# Designing a minibinder for a CheY-like receiver domain

The target is a bacterial response regulator receiver domain protein (CheY-like).

Target sequence: MSAAPKILVVDDDATHLLLTRELLEAEGYEVQVHQSAFGATERIIQHAPDLVLMDVNMPALSGEGLVGVLRRREWTRDVRVLLHSSNDEHALRASAERLGIDGYVPKGDPALLRRRVAEALRGRPPGGPAARRDAGRGR

Starting binder sequence: SISKEDDDTVLDVIIAAMEIKDPEIFRKKAESHIGKIKDPDLANRVRELVRKYGNDISKMDELVKELLALLD

In silico complex, binder last:
Amino acid sequence: MSAAPKILVVDDDATHLLLTRELLEAEGYEVQVHQSAFGATERIIQHAPDLVLMDVNMPALSGEGLVGVLRRREWTRDVRVLLHSSNDEHALRASAERLGIDGYVPKGDPALLRRRVAEALRGRPPGGPAARRDAGRGR
Amino acid sequence: SISKEDDDTVLDVIIAAMEIKDPEIFRKKAESHIGKIKDPDLANRVRELVRKYGNDISKMDELVKELLALLD
């Protein structure tokens, strides 16, 4: 039995968080929001979202730094990640390619957001995100 | 090539930089982690970056990026 895909949205702009959550919930996703880069890694570890959608320009920390941390930890390295920002598209593409993540979505295009989120989730194996947390644990 | 143990320790410094908003508390925590790094050259490089960026709240993003670059 599959539950609705879980998405964590990380952005320090409350208005962007609310709009993004409303758009994605309308598509049937279970959406959680986090209004800071601080604590987002622990949130991801605890709740194991299927996808993280994060802004790369937050006041204290870049979302790129957070993605870099996720990729180096064994059980978060396979979490699907999209960068979501108003930044120059060239810079976003370069960051996504360097970090080896699932892509990026420029802010201000709801149709593209919906499409890119669906594409990032499409290859998800049956059995949910918890299967990755159990890898390498004593069995 | 950085050992997995030292890689994990540097990541703990990075996570502390992301989660601790008081620079003095961050630096104390970071030094505790740095003391566990087995490669002395890596430990010195991490300590230098923490000294350079870790007392300025506005520079924590740059600190995180520089620390990640050491692991590449």

All structures here, and all judgments of whether a change helps, harms or preserves binding, are computed rather than measured.

1. The first variant puts I14->D/M18->F into the binder's first helix and is predicted to weaken binding. In the starting design, I14 rests against target V69, and M18 against target L61 and L66. The variant has no reliable docked position. A charge beside a valine and a rigid ring in place of a flexible chain could each be responsible, so both are set aside.

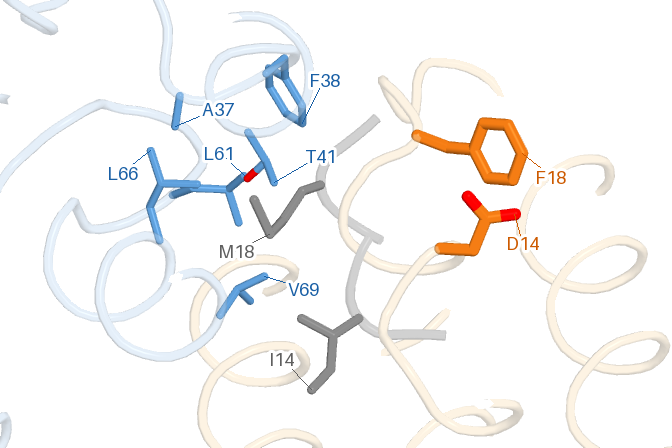
M18->F/I14->D, laid onto the earlier pose near target L61, L66 and V69, with old side chains gray, new ones orange and target residues blue. These views use one predicted model apiece and draw its polar contacts as dashes; the text follows the consensus of the predictions, so the two can differ.

2. Weaker binding is predicted for D12->S/I15->L/E19->A/L71->Q. Originally, binder D12 forms a salt bridge with target R73, I15 touches target V69, and L71 lies along target R72. Alanine removes the like-charge pairing of binder E19 with target E42, but the model cannot place this variant with confidence. Any relief may be outweighed by the other changes, and the starting design stays.

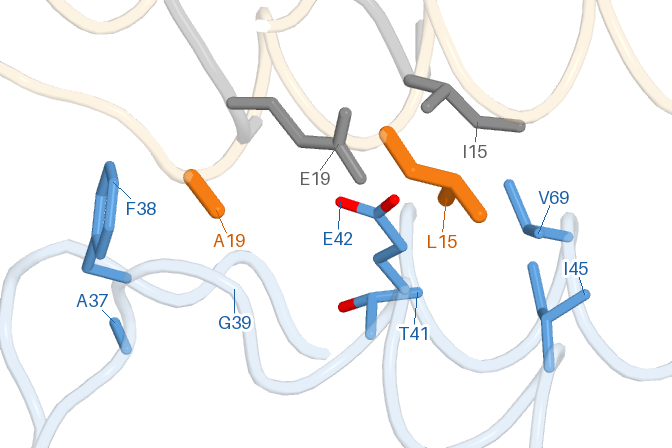
E19->A/I15->L, with target G39, T41, E42 and V69.

3. The combination M18->N/E19->D/G35->A/K65->R is predicted to strengthen binding. Where methionine offered only nonpolar contact, binder N18 hydrogen-bonds to target T41 and the backbone of target S62. Binder D19 is still near the negative target E42, but now hydrogen-bonds to target T41 and the backbone around it. Binder R65, in the fourth helix, keeps the salt bridge to target E64 and also leans against that residue, while binder A35 makes no steady contact. The new polar network is a plausible source of the gain, though no substitution is isolated. This becomes the best design so far.

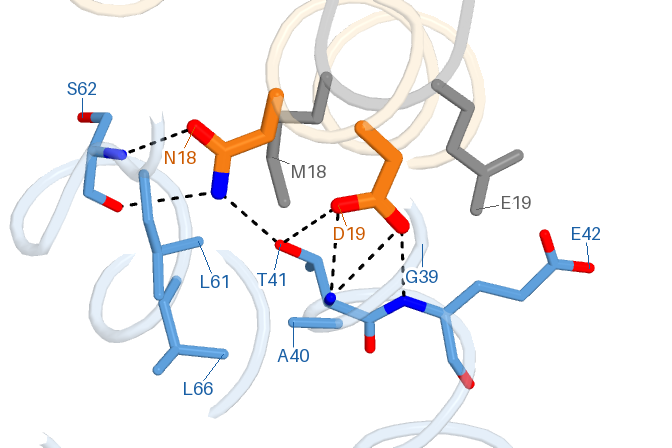
E19->D/M18->N, with target G39, T41, E42, L61 and S62.

4. With D12->N/I15->T, predicted binding strengthens again, and both substitutions are kept. Binder N12 replaces a salt bridge to target R73 with a neutral hydrogen bond. Binder T15 stays against target T41 and E42 but gives up the isoleucine's contacts with target I45 and V69. A small polar residue may suit those polar neighbors, although the lost contacts make the gain hard to explain.

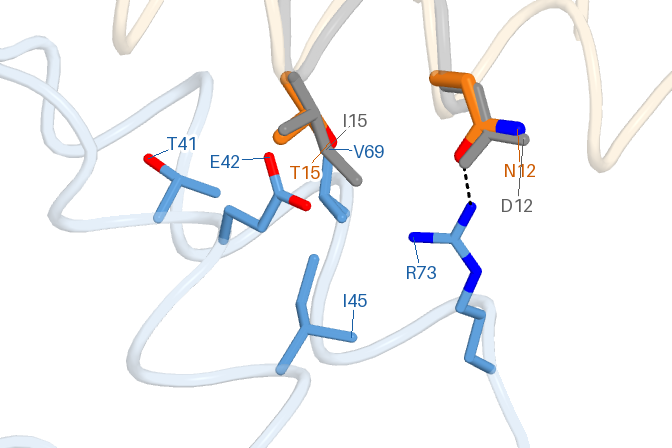
I15->T/D12->N, with target T41, E42, I45, V69 and R73.

5. K21->G, in the loop after the binder's first helix, leaves predicted binding about the same. The lysine contacts target A60 and hydrogen-bonds to its backbone, whereas glycine only grazes target F38. Elsewhere, binder D61 gains a hydrogen bond to target S62 as binder N18 loses its own. The lysine side chain seems dispensable, but with no advantage to glycine, K21 stays.

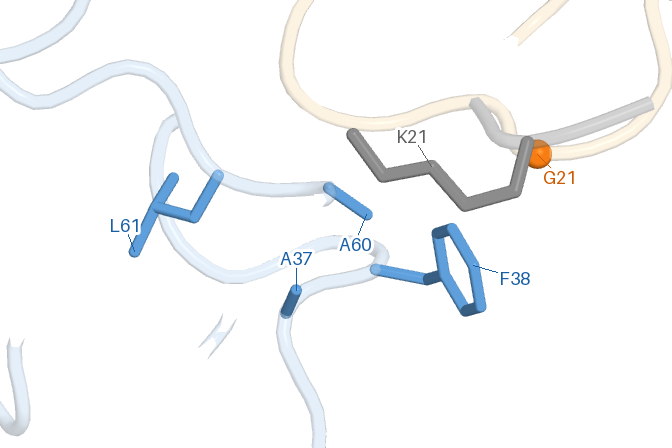
K21->G, with target F38 and A60.

6. D8->T/R65->Q/L68->F/L71->K is predicted to weaken binding sharply and is dropped. It removes the salt bridges from binder D8 to target R73 and from binder R65 to target E64. It also enlarges the residue lying on target G68 and puts a positive charge where L71 meets target R72. No dependable pose emerges, so the blame cannot be divided.

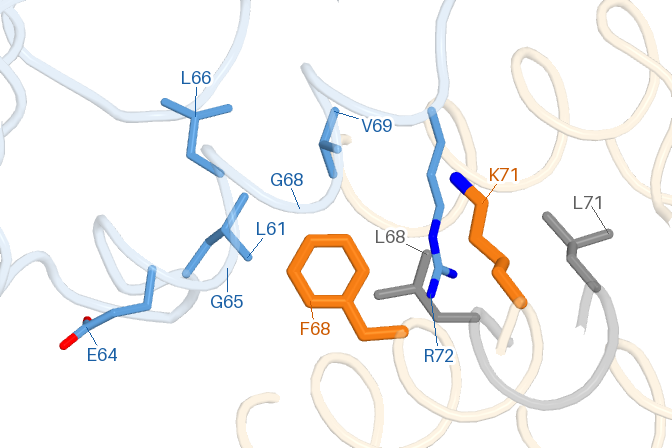
L68->F/L71->K, with target E64, G68, V69 and R72.

7. For D7->T/L11->F, the prediction is much weaker binding. Binder D7 had paired with target R72, and L11 had nestled among target V69, R72 and R73. Now the binder docks differently, with F11 against target L19 and L23 and T7 making no lasting contact. The ring may be too large for the leucine's place, though the lost salt bridge could also matter. Neither substitution is kept.

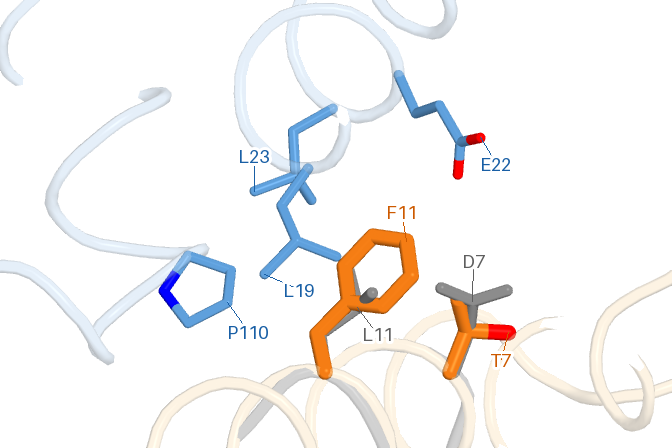
L11->F/D7->T, with the old binder laid onto the new pose near target L19 and L23.

8. The pair I2->V/D61->N is predicted to strengthen binding and joins the best design so far. Binder position 2 makes no steady target contact with either residue. In the fourth helix, D61 only brushed target S62, but N61 settles against it and hydrogen-bonds to the backbone of target P59. An amide can donate a hydrogen bond to a backbone carbonyl, which a carboxylate cannot, making N61 the likelier contributor.

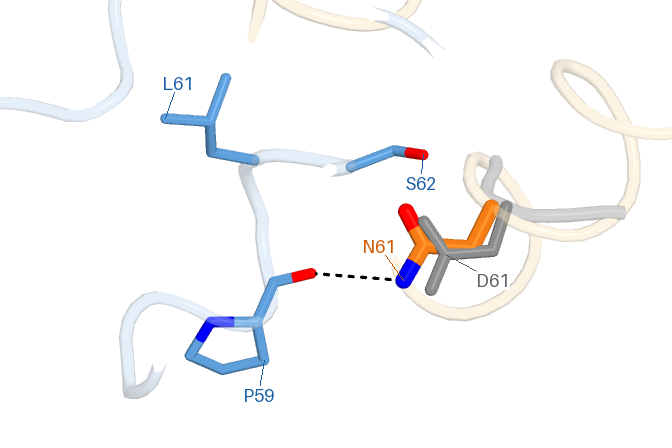
D61->N, with target P59, L61 and S62.

9. Predicted binding falls steeply with D8->E/L11->I/T15->V/N18->H, so the variant is discarded. Much survives: binder E8 still pairs with target R73, I11 keeps the leucine's partners, and H18 still hydrogen-bonds to target T41. However, the backbone-mediated hydrogen bonds from binder position 8 to target R73 and from position 18 to target S62 disappear, and binder V15 trades target E42 for V69. Similar side chains can apparently miss the geometry that such bonds need.

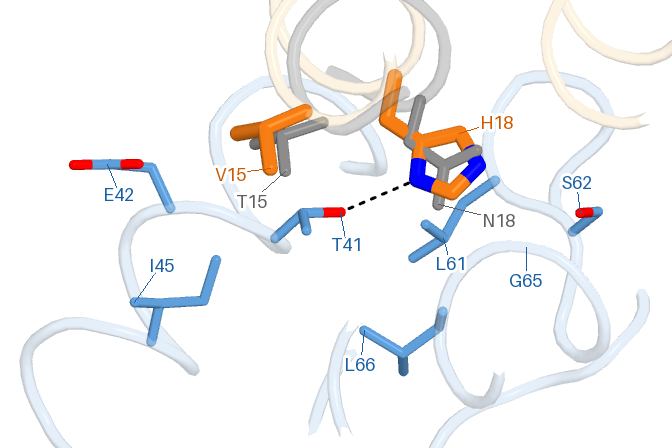
N18->H/T15->V, with target T41, E42, L61, S62 and G65.

10. On its own, N18->D is predicted to weaken binding greatly. Aspartate keeps the hydrogen bond to target T41 but loses the one to the backbone of target S62, along with contact with target L61. The two side chains are nearly the same shape, so the likely causes are the missing amide donor and the cost of burying a charge. N18 is retained.

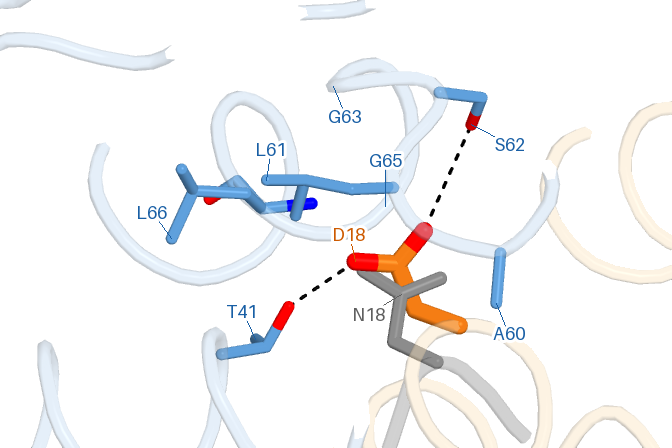
N18->D, with target T41, L61, S62 and G65.

11. V64->Q, in the binder's fourth helix, is predicted to strengthen binding and is carried forward. Valine touches target S62, while glutamine lies against target G65, which binder N18 no longer contacts. Glycine leaves the target's backbone exposed, and a long, flexible side chain may fit over it well. Glutamine also favors helices more than valine does.

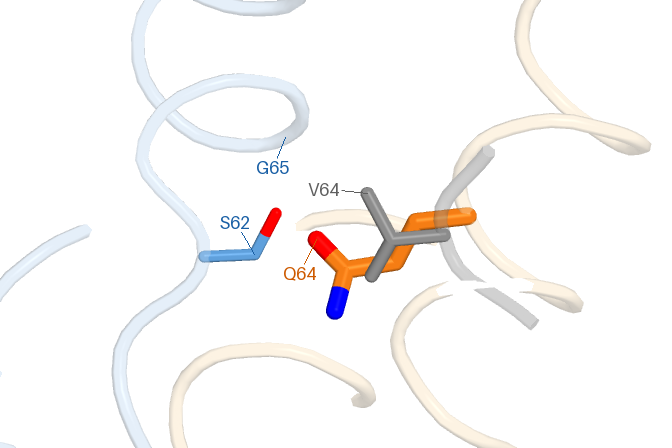
V64->Q, with target S62 and G65.

12. Stronger binding is predicted for D7->E/A69->R, and both enter the best design so far. By now binder D7 has no steady target contact, and E7 only just reaches target R72. Neither A69 nor R69 of the binder engages the target. Elsewhere, binder D19 gains a hydrogen bond to the backbone of target G39, and binder I57 meets target F38. The substituted residues' own contacts do little to explain the gain.

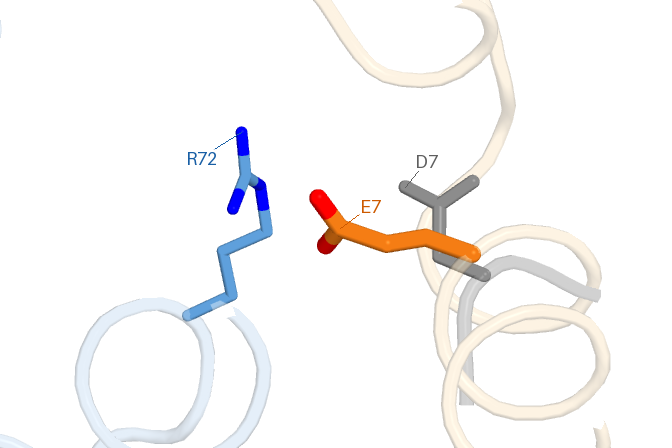
D7->E, with target R72.

13. E7->K/N18->K is predicted to weaken binding severely, and the model finds no convincing arrangement for the complex. One lysine brings a positive charge toward target R72. The other replaces the compact amide linking target T41 and S62 with a long, charged chain. Either could be disruptive, and neither is kept.

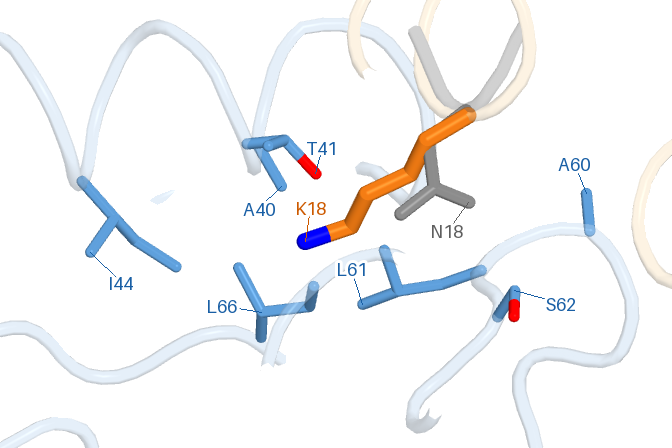
N18->K, laid onto the earlier pose near target T41, L61 and S62.

14. With Q64->S/L68->F, binding is predicted to weaken. Binder F68 spreads beyond target G68 to V69 and R72, but the short S64 loses hold of target G65. Binder N18 also shifts toward target G65, losing target L61 and its bond to the backbone of target S62. The ring's broader contact apparently does not compensate, so Q64 and L68 remain.

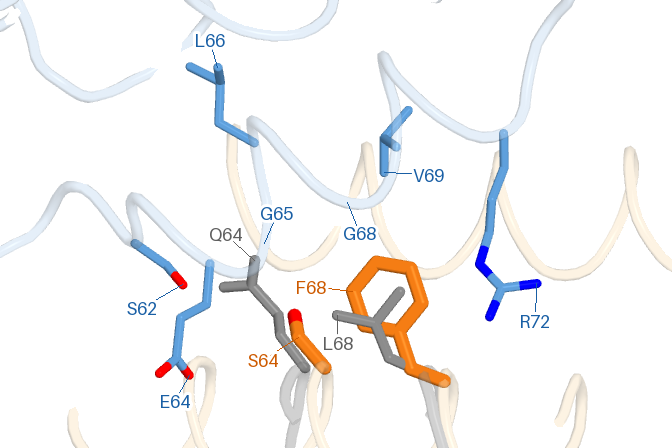
L68->F/Q64->S, with target S62, G65, G68, V69 and R72.

15. The variant L68->F/L71->D is predicted to bind far more weakly and is not adopted. Binder L68 had covered target G68, and L71 had only skimmed target R72. Aspartate might in principle pair with that arginine, but no trustworthy pose results. Every variant with F68 has fared worse, which casts suspicion on the ring, although it never appears alone.

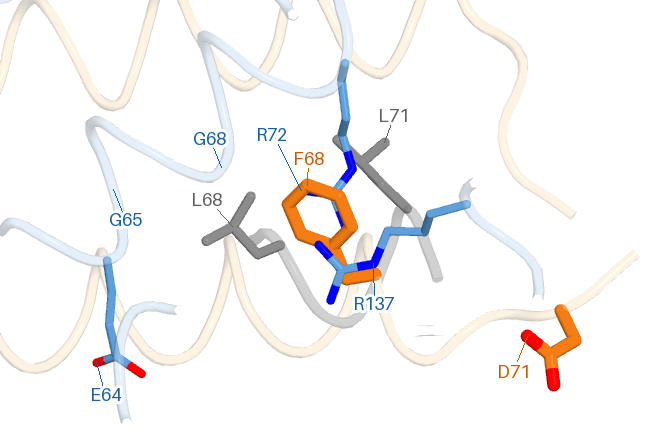
L68->F/L71->D, laid onto the earlier pose near target G68 and R72.

16. The single substitution D19->A brings a large predicted weakening. Binder D19 hydrogen-bonds to target T41 and to the backbone from target G39 through E42, whereas alanine makes only glancing contacts. Binder T15 also loses target T41, and binder N18 loses target L61 and its backbone bond to target S62. The aspartate appears to cap the start of a target helix, where exposed backbone NH groups welcome a negative charge. The longer glutamate of the starting design made none of these bonds. D19 stays.

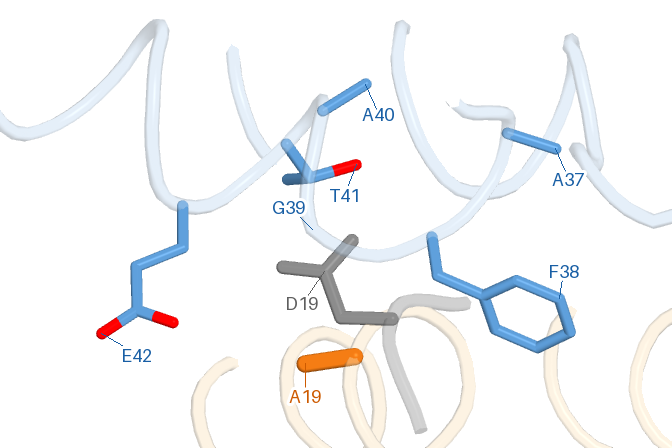
D19->A, with target G39, A40, T41 and E42.

17. K21->P is predicted to weaken binding and is left behind. Proline touches target F38, as the lysine does at this stage, but binder D19 loses a hydrogen bond to the backbone of target G39, and binder I57 loses target F38. Since glycine was tolerated here, the trouble probably lies in proline constraining the binder's loop.

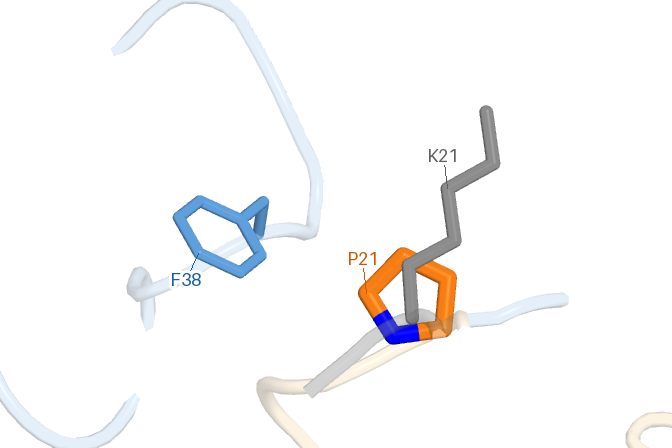
K21->P, with target F38.

18. For N18->L/I20->M, much weaker binding is predicted, and both are dropped. Binder position 20 scarcely reaches target F38 with either residue. Binder L18 touches target T41, S62, G65 and L66, but cannot reproduce the asparagine's hydrogen bonds, and binder I14, I57 and N61 lose contacts too. Nonpolar packing seems a poor replacement for the amide, though M20 may share the blame.

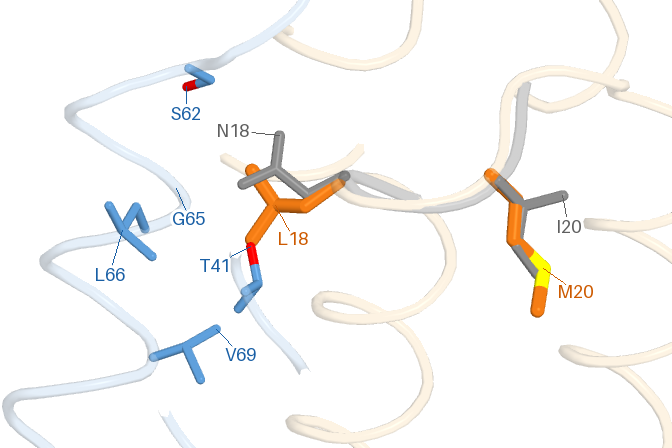
N18->L/I20->M, with the old binder laid onto the new pose near target T41, S62, G65 and L66.

19. Q64->H is predicted to weaken binding markedly, so glutamine stays. Histidine keeps the contact with target G65 and adds packing and a hydrogen bond at target S62. Binder N61 also gains a hydrogen bond there, while binder I57 loses target F38. The stiff ring may shift the binder slightly, but these contacts do not account for so large a loss.

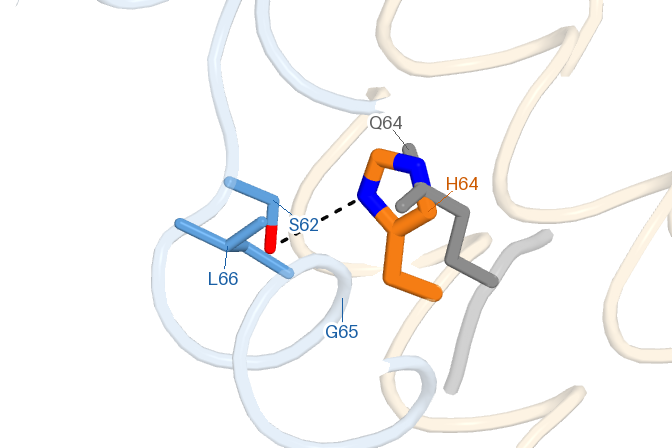
Q64->H, with target S62 and G65.

The best design overall is variant 12, which has a confidently modelled interface and is predicted to bind far more strongly than the starting design. It carries I2->V/D7->E/D12->N/I15->T/M18->N/E19->D/G35->A/D61->N/V64->Q/K65->R/A69->R.

Final binder sequence: SVSKEDEDTVLNVITAANDIKDPEIFRKKAESHIAKIKDPDLANRVRELVRKYGNDISKMNELQRELLRLLD

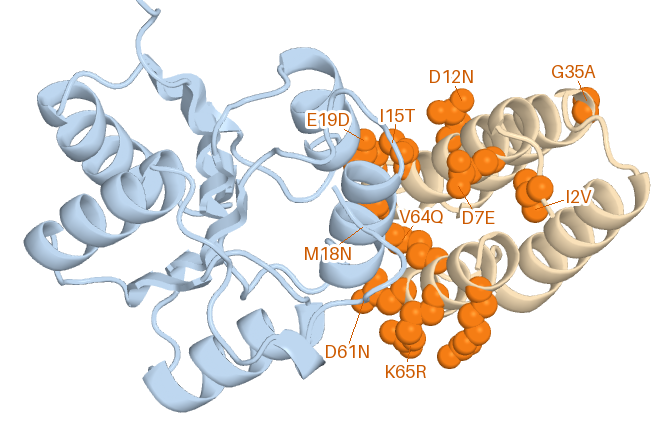
The final complex, with the target pale blue, the binder pale orange and side chains that differ from the start as orange spheres.

The predictions favor short polar side chains at the end of the binder's first helix. The clearest cases are N18, bridging target T41 and the backbone of target S62, and D19, meeting the backbone from target G39 to E42. Single substitutions also support a flexible glutamine at binder position 64, over target G65.

The remaining preferences rest on combined changes and modelled contacts. Aliphatic binder residues L11 and I14 cover target V69, and L68 covers target G68, while binder I57 and K21 touch target F38. Small polar residues suit binder positions 12, 15 and 61, beside target R73, T41 and S62 respectively. Opposite charges pair at the edges: binder D8 with target R73, binder D72 with target R72, and binder R65 with target E64.

The predictions argue against aspartate at binder position 18, alanine at 19, proline at 21 and histidine at 64. With less certainty, they also discourage large or nonpolar residues at 18, aromatic rings at 11 and 68, and lysines facing target R72.